# A nanobody against PqqD, mutant by mutant

The target is coenzyme PQQ synthesis protein D (PqqD) from Terriglobus.

Target sequence: MLKNMAIEIRGDSVIRRAEGWLSAWVGEELVMMSADTGTCISLSPTGGRTWELLETPRQLDSLVDELVHEYGATDDEVRTDVLTFLERLQKEGGITVGESTAA

Starting nanobody, numbered sequentially along its chain: QVQLVESGGGLVQAGGSLRLSCAASGRTSSIYVVGWFRQAPGKEREIVGAIRWSDGSTYYADSVRGRVTISRDYAQNTVYLQMNSLKPEDTAVYYCAAQGPFGIVDYADEEQYVYWGQGTQVTVSS

The two are predicted to dock like this:
């Protein structure tokens, strides 16, 4: 089946912040605001931490490994939650997903 | 792995008050936000309000602002919905729901709530 809107997020997919978002912590939530669309998104503490880790582009596997280390949950639990979150953030235009350059 | 059980529903006269309870059990560390929703006969389910588990910050729908209060008892893992000045249009099934710890926070967006109770009926007689 052909993909027609966004690249599927795989373990080796490279995740990066989209341009044009400002962000700041407001209490325990990270608030993002798009200059282009005016969209305002609030992220949970772990969602906000995920955004911080994406200051540099990361493969999904690397991102999950870091979050598992920081929060002590199982890989499967974190991976599921992160994928759901990233898919929603991609729909809002907050991140882009690229293909791996690994050999 | 989180269970939510509502209680406190029933029949009340217009102008009266009622307090609903939502008891959380299981993996309660997976709760970030608890929300109250309601569904009147023939209508779409709608947000009433929500409370952030960690610090008790509250959010209310405009349609109920000033008439409801959401609070929590952290020690008992319980959230309350206090409703005052009840009107016949408040008649609905009231649901407790929870958002998990990862993601986008949108207190009114039903799709962000992953755990749901079975609901409790509130009937306001005129």
């Amino acid at each position: 089946m052909l993909k027609n809107m966004a690249i599927e997020i795989r373990g080796d997919s490279v995740i990066r912040r989209a341009e044009g978002w400002l962000s700041a912590w407001v209490g325990e939530e990270l608030v993002m605001m798009s200059a282009d669309t005016g969209t305002c998104i609030s992220l949970s503490p772990t969602g906000g931490r995920t955004w911080e880790l994406l200051e540099t582009p990361r493969q999904l596997d690397s991102l999950v490994d870091e979050l598992v280390h920081e929060y002590g949950a199982t890989d499967d639990e974190v991976r599921t939650d992160v994928l759901t979150f990233l898919e929603r953030l991609q729909k809002e235009g907050g991140i882009t997903v690229g293909e791996s350059t690994a050999a | 792995q989180v269970q939510l059980v509502e209680s406190g529903g029933g029949l009340v006269q217009a102008g009266g008050s009622l307090r609903l309870s939502c008891a959380a059990s299981g993996r309660t560390s997976s709760i970030y936000v608890v929300g109250w929703f309601r569904q009147a006969p023939g209508k779409e389910r709608e947000i009433v309000g929500a409370i952030r588990w960690s610090d008790g910050s509250t959010y209310y729908a405009d349609s109920v602002r000033g008439r409801v209060t959401i609070s929590r008892d952290y020690a008992q893992n319980t959230v309350y919905l206090q409703m005052n000045s009840l009107k016949p249009e408040d008649t609905a099934v009231y649901y407790c729901a929870a958002q998990g710890p990862f993601g986008i926070v949108d207190y009114a967006d039903e799709e962000q709530y992953v755990y749901w109770g079975q609901g409790t009926q509130v009937t306001v007689s005129s």

All structures here, and the effect of every mutation, are computed predictions rather than measurements.

## The binder's loops around target E29 and S44

Q: Would the nanobody lose grip on the target with G103P in CDR3?

A: Yes, its predicted grip loosens greatly. The backbone of binder G103 hydrogen-bonds to the backbone of target S44, whereas the mutant cannot be placed reliably on the target. Proline lacks an amide hydrogen and restricts the backbone, either of which could spoil this pairing. The starting design remains the current lead.

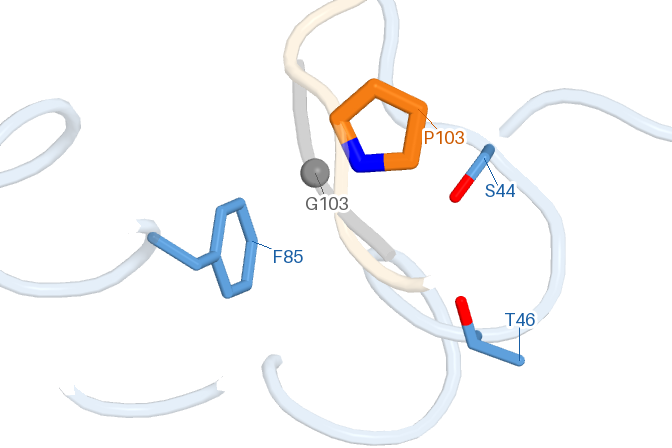
G103P beside target S44, T46 and F85, with the old side chain gray, the new one orange and target residues blue. Here and below, any dashes link polar atoms that lie close in one sampled model; the text follows the consensus of the predictions, so the two can differ.

Q: Which label suits Y32S in CDR1: beneficial, detrimental or neutral?

A: Detrimental, and strongly so in the prediction. Binder Y32 hydrogen-bonds to target E29 and rests against E29, S44 and P45. With serine, no convincing binding arrangement emerges. A hydroxyl survives, but probably cannot do the same job without the ring's reach and surface.

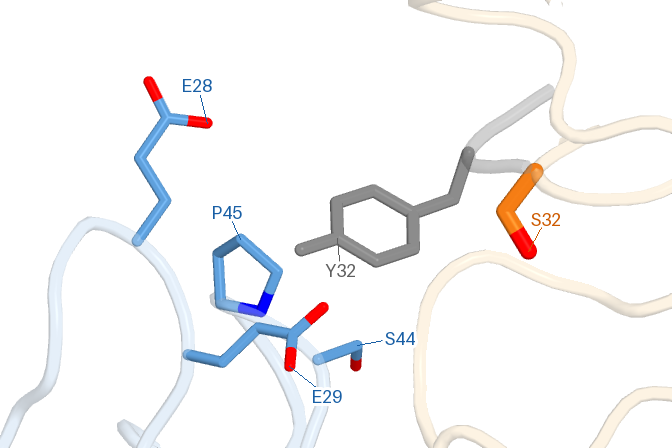
Y32S with target E28, E29, S44 and P45.

Q: How does Y32F with D55Y stack up against the current lead?

A: Behind it in predicted binding. Binder F32 still touches target S44 and P45 but loses E29, having no hydroxyl to offer it. In CDR2, D55Y replaces a negative charge near target E28 with packing and a hydrogen bond, while binder S54 loses its own bond to E28. The missing hydroxyl may be the larger cost, though the mutations are not separated.

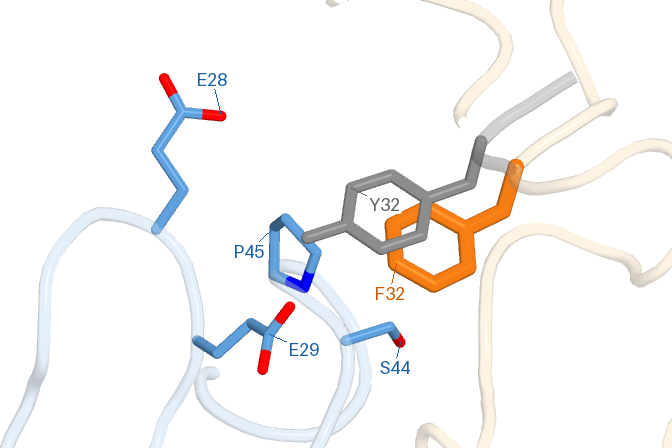
Y32F with target E28, E29, S44 and P45.

Q: If the Y32R mutant were made, would its hold weaken?

A: Yes, it is expected to weaken. Arginine might seem suited to target E28 and E29, yet it settles only against S44. Binder R52 and S54 also lose their bonds to target E28. New salt bridges, from binder D106 to target R88 and binder E111 to target K91, apparently do not compensate.

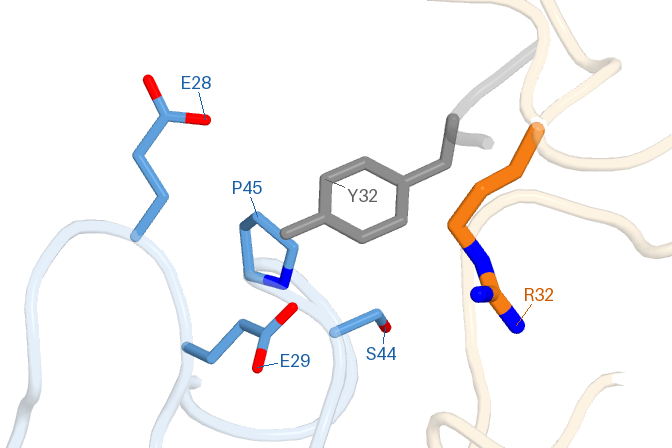
Y32R with target E28, E29, S44 and P45.

## CDR3 along the target's strand and helices

Q: Is F102L with G103P beneficial, detrimental or neutral?

A: Severely detrimental, as modelled. Binder F102 nestles among target T46, L67, D81 and V82, but the double mutant finds no dependable position. G103P does similar damage alone, so this says little about leucine at 102.

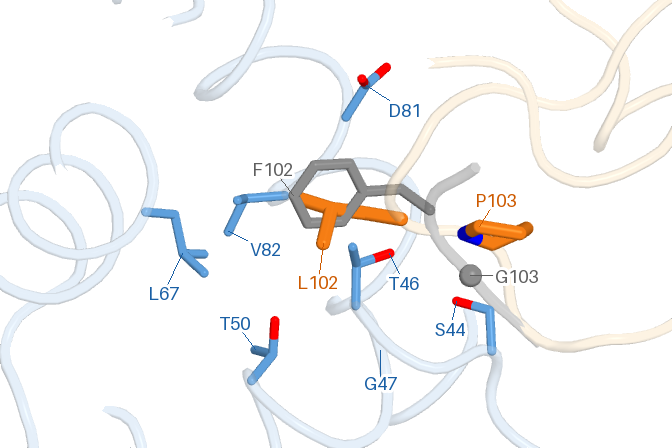
F102L and G103P with target S44, T46, G47, T50, L67, D81 and V82.

Q: Where does V105Y stand relative to the current lead?

A: Far behind it in computed binding. Binder V105 pairs its backbone with target S42, on a strand, and fits against E29, L43 and S44 as well. The mutant yields no trustworthy complex, plausibly because a large ring cannot fit where the backbones run so close.

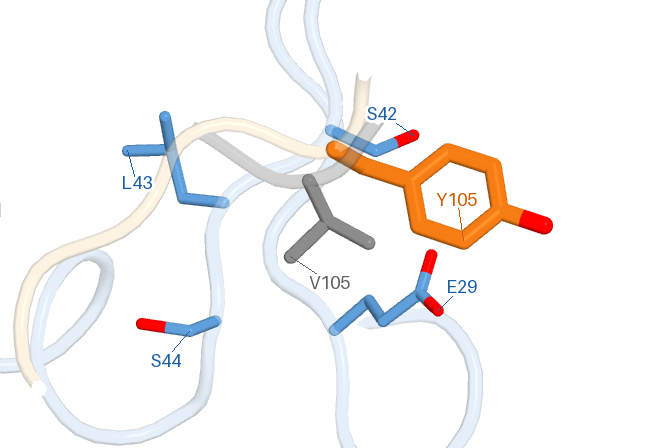
V105Y with target E29, S42, L43 and S44.

Q: Would P101L with F102I cost the binder grip?

A: No, its predicted grip tightens. Binder L101 keeps the backbone hydrogen bond to target S44 and now bonds to T46 backbone to backbone. Binder I102 still touches target T46 and D81, exchanging L67 and V82 for F85. Removing proline may free the loop, and isoleucine may suit this helical surface, but neither can be credited alone. This mutant becomes the current lead.

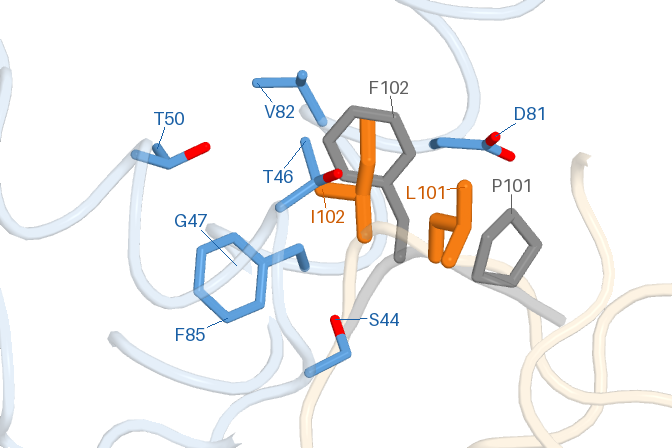
F102I and P101L with target S44, T46, G47, T50, D81, V82 and F85.

Q: Beneficial, detrimental or neutral: which describes G103I with I104P?

A: Detrimental, by prediction. The binder shifts, and its I103 pairs with the backbone of target S42, where glycine paired with S44. Binder I104 had lain against target I41, F85, R88 and L89, while proline makes no lasting contact. Binder I102 also leaves target T46 and D81. The loop seems to slip out of register, giving up hydrophobic packing.

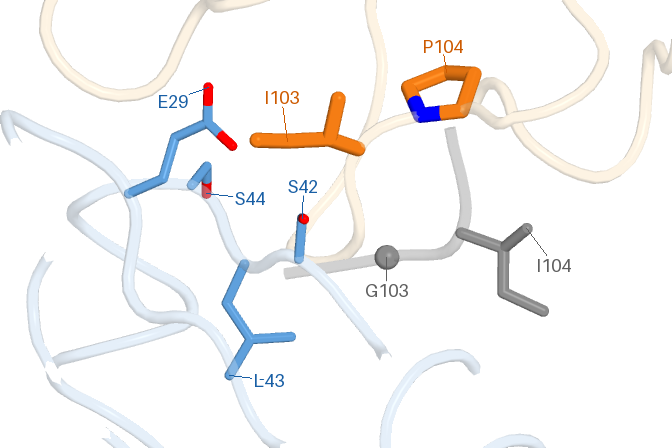
G103I and I104P with target E29, S42, L43 and S44, the old binder overlaid on the new pose.

## CDR1, CDR2 and the middle of CDR3

Q: How does Y32S with S54N compare with the current lead?

A: It trails far behind in predicted binding. Binder S32 keeps none of tyrosine's contacts with target E29, S44 and P45. Binder S54 only grazed target E28, and asparagine finds no steady partner. Since Y32S is very costly alone, it is the likelier cause.

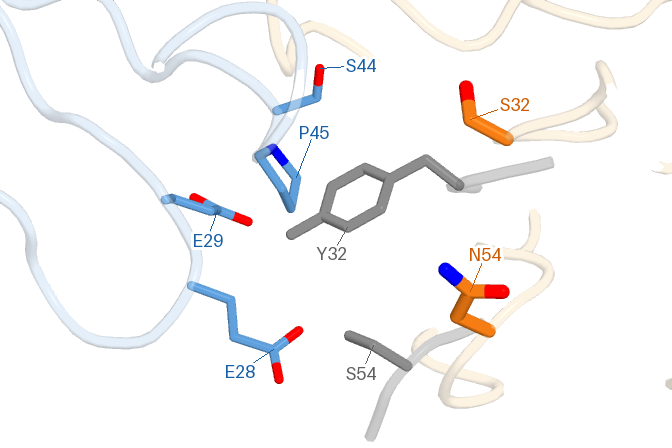
Y32S and S54N with target E28, E29, S44 and P45.

Q: Would the grip loosen with L101H and I104V?

A: No, the modelled grip stays about the same. Binder H101 retains the backbone bond to target S44 and still hydrogen-bonds to T46, though no longer backbone to backbone. The shorter binder V104 keeps target I41, F85 and R88 but misses L89. Binder D106 and D109 gain salt bridges to target R88, so gains and losses may cancel. Neither mutation is carried forward.

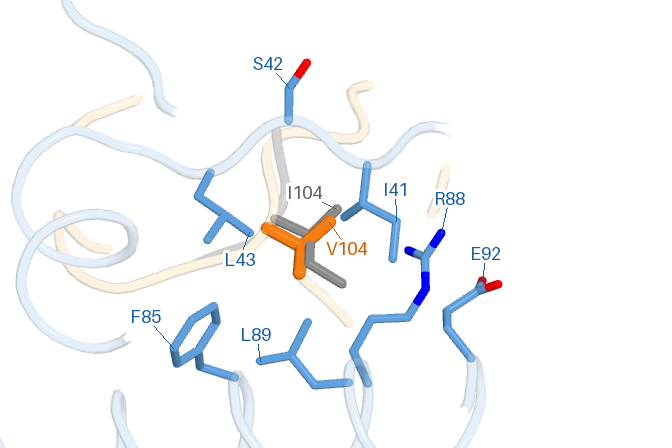
I104V with target I41, S42, L43, F85, R88, L89 and E92.

Q: Should Y32I with G100R be called beneficial, detrimental or neutral?

A: Detrimental, with a large predicted loss. The mutant has no reliable docked arrangement to inspect. It removes the binder's tyrosine from target E29, S44 and P45, and adds a long charged side chain where binder G100 just brushed target S44. Either change could be responsible.

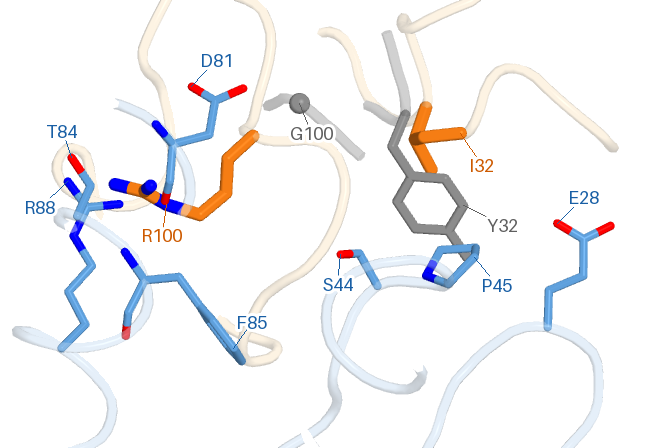
Y32I and G100R overlaid on the earlier design's pose, with target E28, S44, P45, D81, T84, F85 and R88.

## The charged patches at target R88 and E28

Q: How does L101R with Q112E measure up to the current lead?

A: It comes out ahead in predicted binding. Binder R101 preserves the backbone bonds to target S44 and T46. At binder position 112, a hydrogen bond to target R88 becomes a salt bridge, and binder E111 likewise trades its backbone bond to R88 for a salt bridge. Charge pairing is a plausible explanation, although Q112E is not tested alone. Both mutations join the current lead.

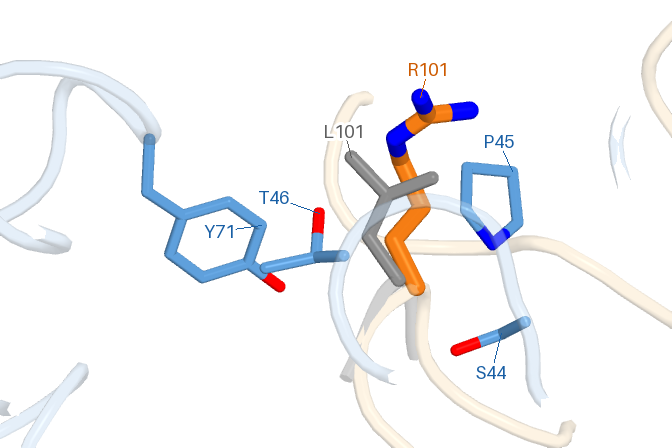
L101R with target S44, P45, T46 and Y71.

Q: If S30V and Y32R were made together, would the binder lose grip?

A: Yes, its computed grip loosens sharply. Binder position 30 has no persistent contact before or after. Binder R32 touches only target S44, giving up tyrosine's contacts with E28, E29 and P45, and binder R52 loses its salt bridge to target E28. This echoes Y32R alone, though S30V may add to the harm.

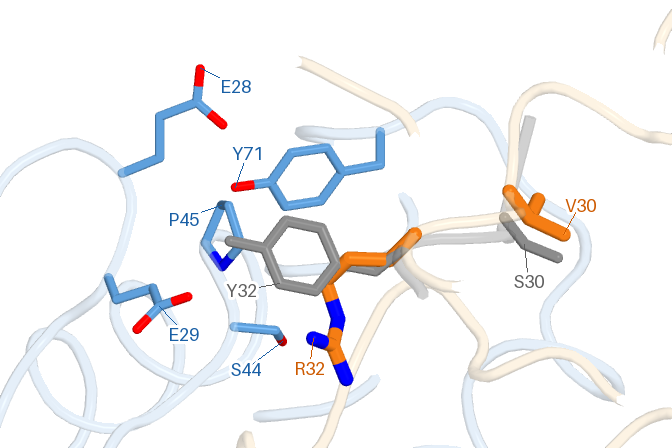
Y32R and S30V with target E28, E29, S44, P45 and Y71.

Q: Is D109N in CDR3 best labelled beneficial, detrimental or neutral?

A: Beneficial in the prediction, and the current lead takes it on. Binder D109 only skimmed target R88, and asparagine has no stable contact. Elsewhere, binder Y32 gains a hydrogen bond to target E28, while binder R101 loses its backbone pairing with target T46. These contacts do not clearly explain the gain.

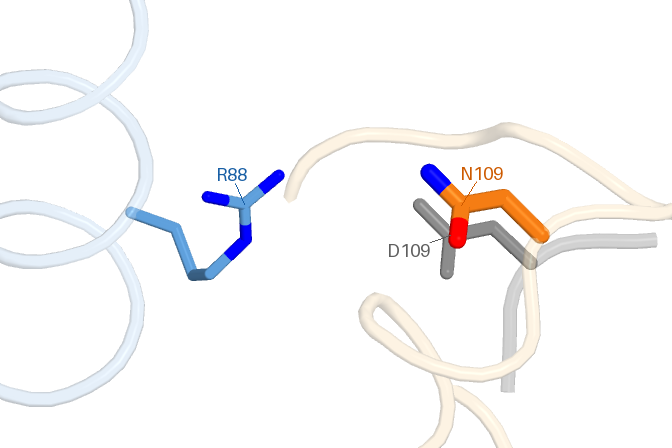
D109N with target R88.

## CDR3 positions 102 to 105, and CDR2

Q: Where does I102S with G103L rank against the current lead?

A: Far behind it in modelled binding. Binder S102 gives up isoleucine's packing with target T46, D81 and F85 and makes a backbone bond to S44. Binder L103 takes over that surface, also reaching target G47, T50 and V82, while still bonding to S44. However, binder R27 loses its salt bridge to target E77, and binder Y32 its bond to target E28. Filling the site from the neighbouring position may disturb CDR1.

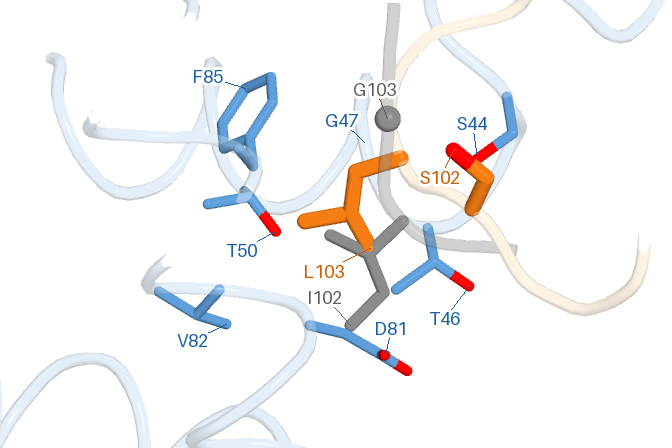
G103L and I102S with target S44, T46, G47, T50, D81, V82 and F85.

Q: Would V105I slacken the binder's hold?

A: Yes, the predicted hold slackens. Binder I105 keeps the backbone pairing with target S42 and still touches E29 and S44, but loses L43. Together with V105Y, this suggests little room for anything larger than valine.

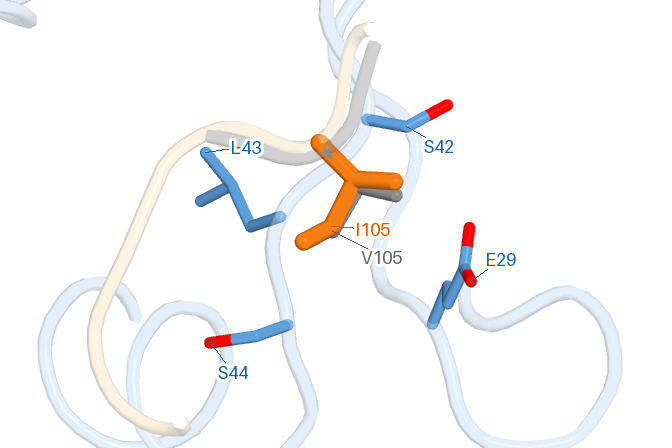
V105I with target E29, S42, L43 and S44.

Q: Which word fits I102L: beneficial, detrimental or neutral?

A: Roughly neutral, as computed. Binder L102 keeps target T46, D81 and F85, adding V82 and a backbone bond to S44. Meanwhile binder I104 loses target F85, amid other nearby gains and losses. The site seems to accept either aliphatic shape, and the current lead keeps isoleucine.

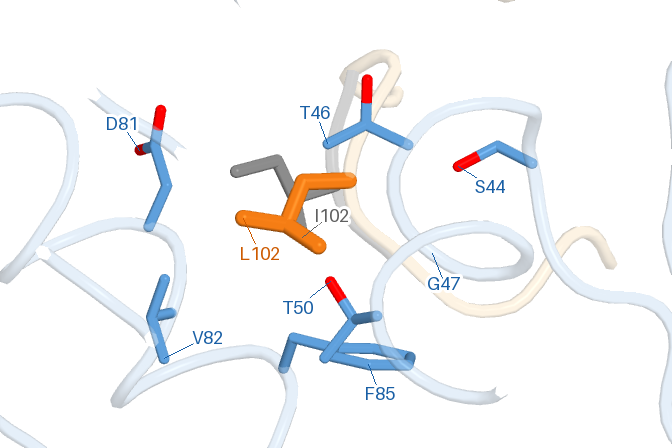
I102L with target S44, T46, G47, T50, D81, V82 and F85.

Q: How does W53L in CDR2 stack up against the current lead?

A: Ahead of it in predicted binding, so it is kept. Neither side chain contacts the target consistently. Binder D55 no longer sits near the like charge of target E28, although binder E111 now approaches target E92. A small CDR2 adjustment may ease repulsion, but the contacts leave the reason uncertain.

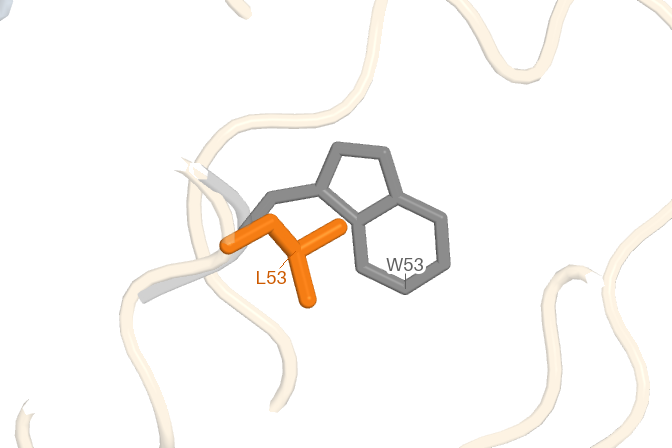
W53L, with no target residue near enough to be drawn.

## The whole interface

The best design overall carries W53L, P101R, F102I, D109N and Q112E. It is predicted to bind far better than the starting nanobody, with a confidently modelled interface.

Final sequence: QVQLVESGGGLVQAGGSLRLSCAASGRTSSIYVVGWFRQAPGKEREIVGAIRLSDGSTYYADSVRGRVTISRDYAQNTVYLQMNSLKPEDTAVYYCAAQGRIGIVDYANEEEYVYWGQGTQVTVSS

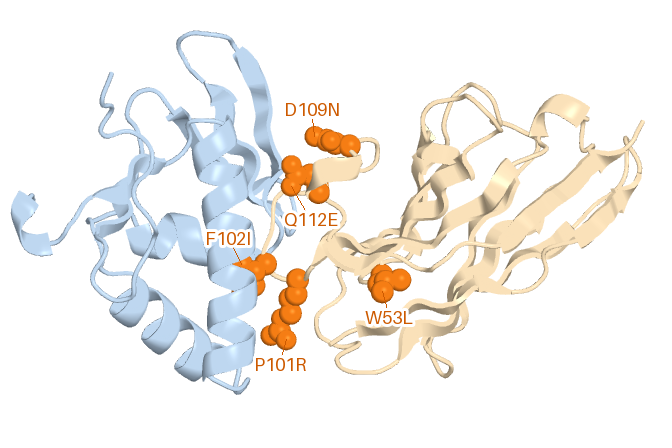
The final complex, with the target pale blue, the binder pale orange and side chains that differ from the start as orange spheres.

The predictions favor a CDR3 whose backbone pairs with target S42 and S44, with glycine at binder 103 and valine at 105. Between and beside these, they favor aliphatic side chains: isoleucine or leucine at 102 against target T46, D81 and F85, and isoleucine at 104 against target I41, F85, R88 and L89. Valine at 104 is tolerated alongside L101H. Binder 101 bonds largely through its backbone and accommodates leucine, histidine or arginine.

Around this core, the favored binder has tyrosine at 32, offering a ring to target S44 and P45 and a hydroxyl to E29. It also pairs charges: binder R27 with target E77, binder R52 with target E28 and E29, and binder E111 and E112 with target R88, with E111 also reaching target K91. Binder L53 and N109 are favored without any steady contact.

The predictions argue against replacing binder Y32, putting proline at 103 or enlarging V105. They also disfavor adding bulk at 103 while removing a neighbouring isoleucine from 102 or 104.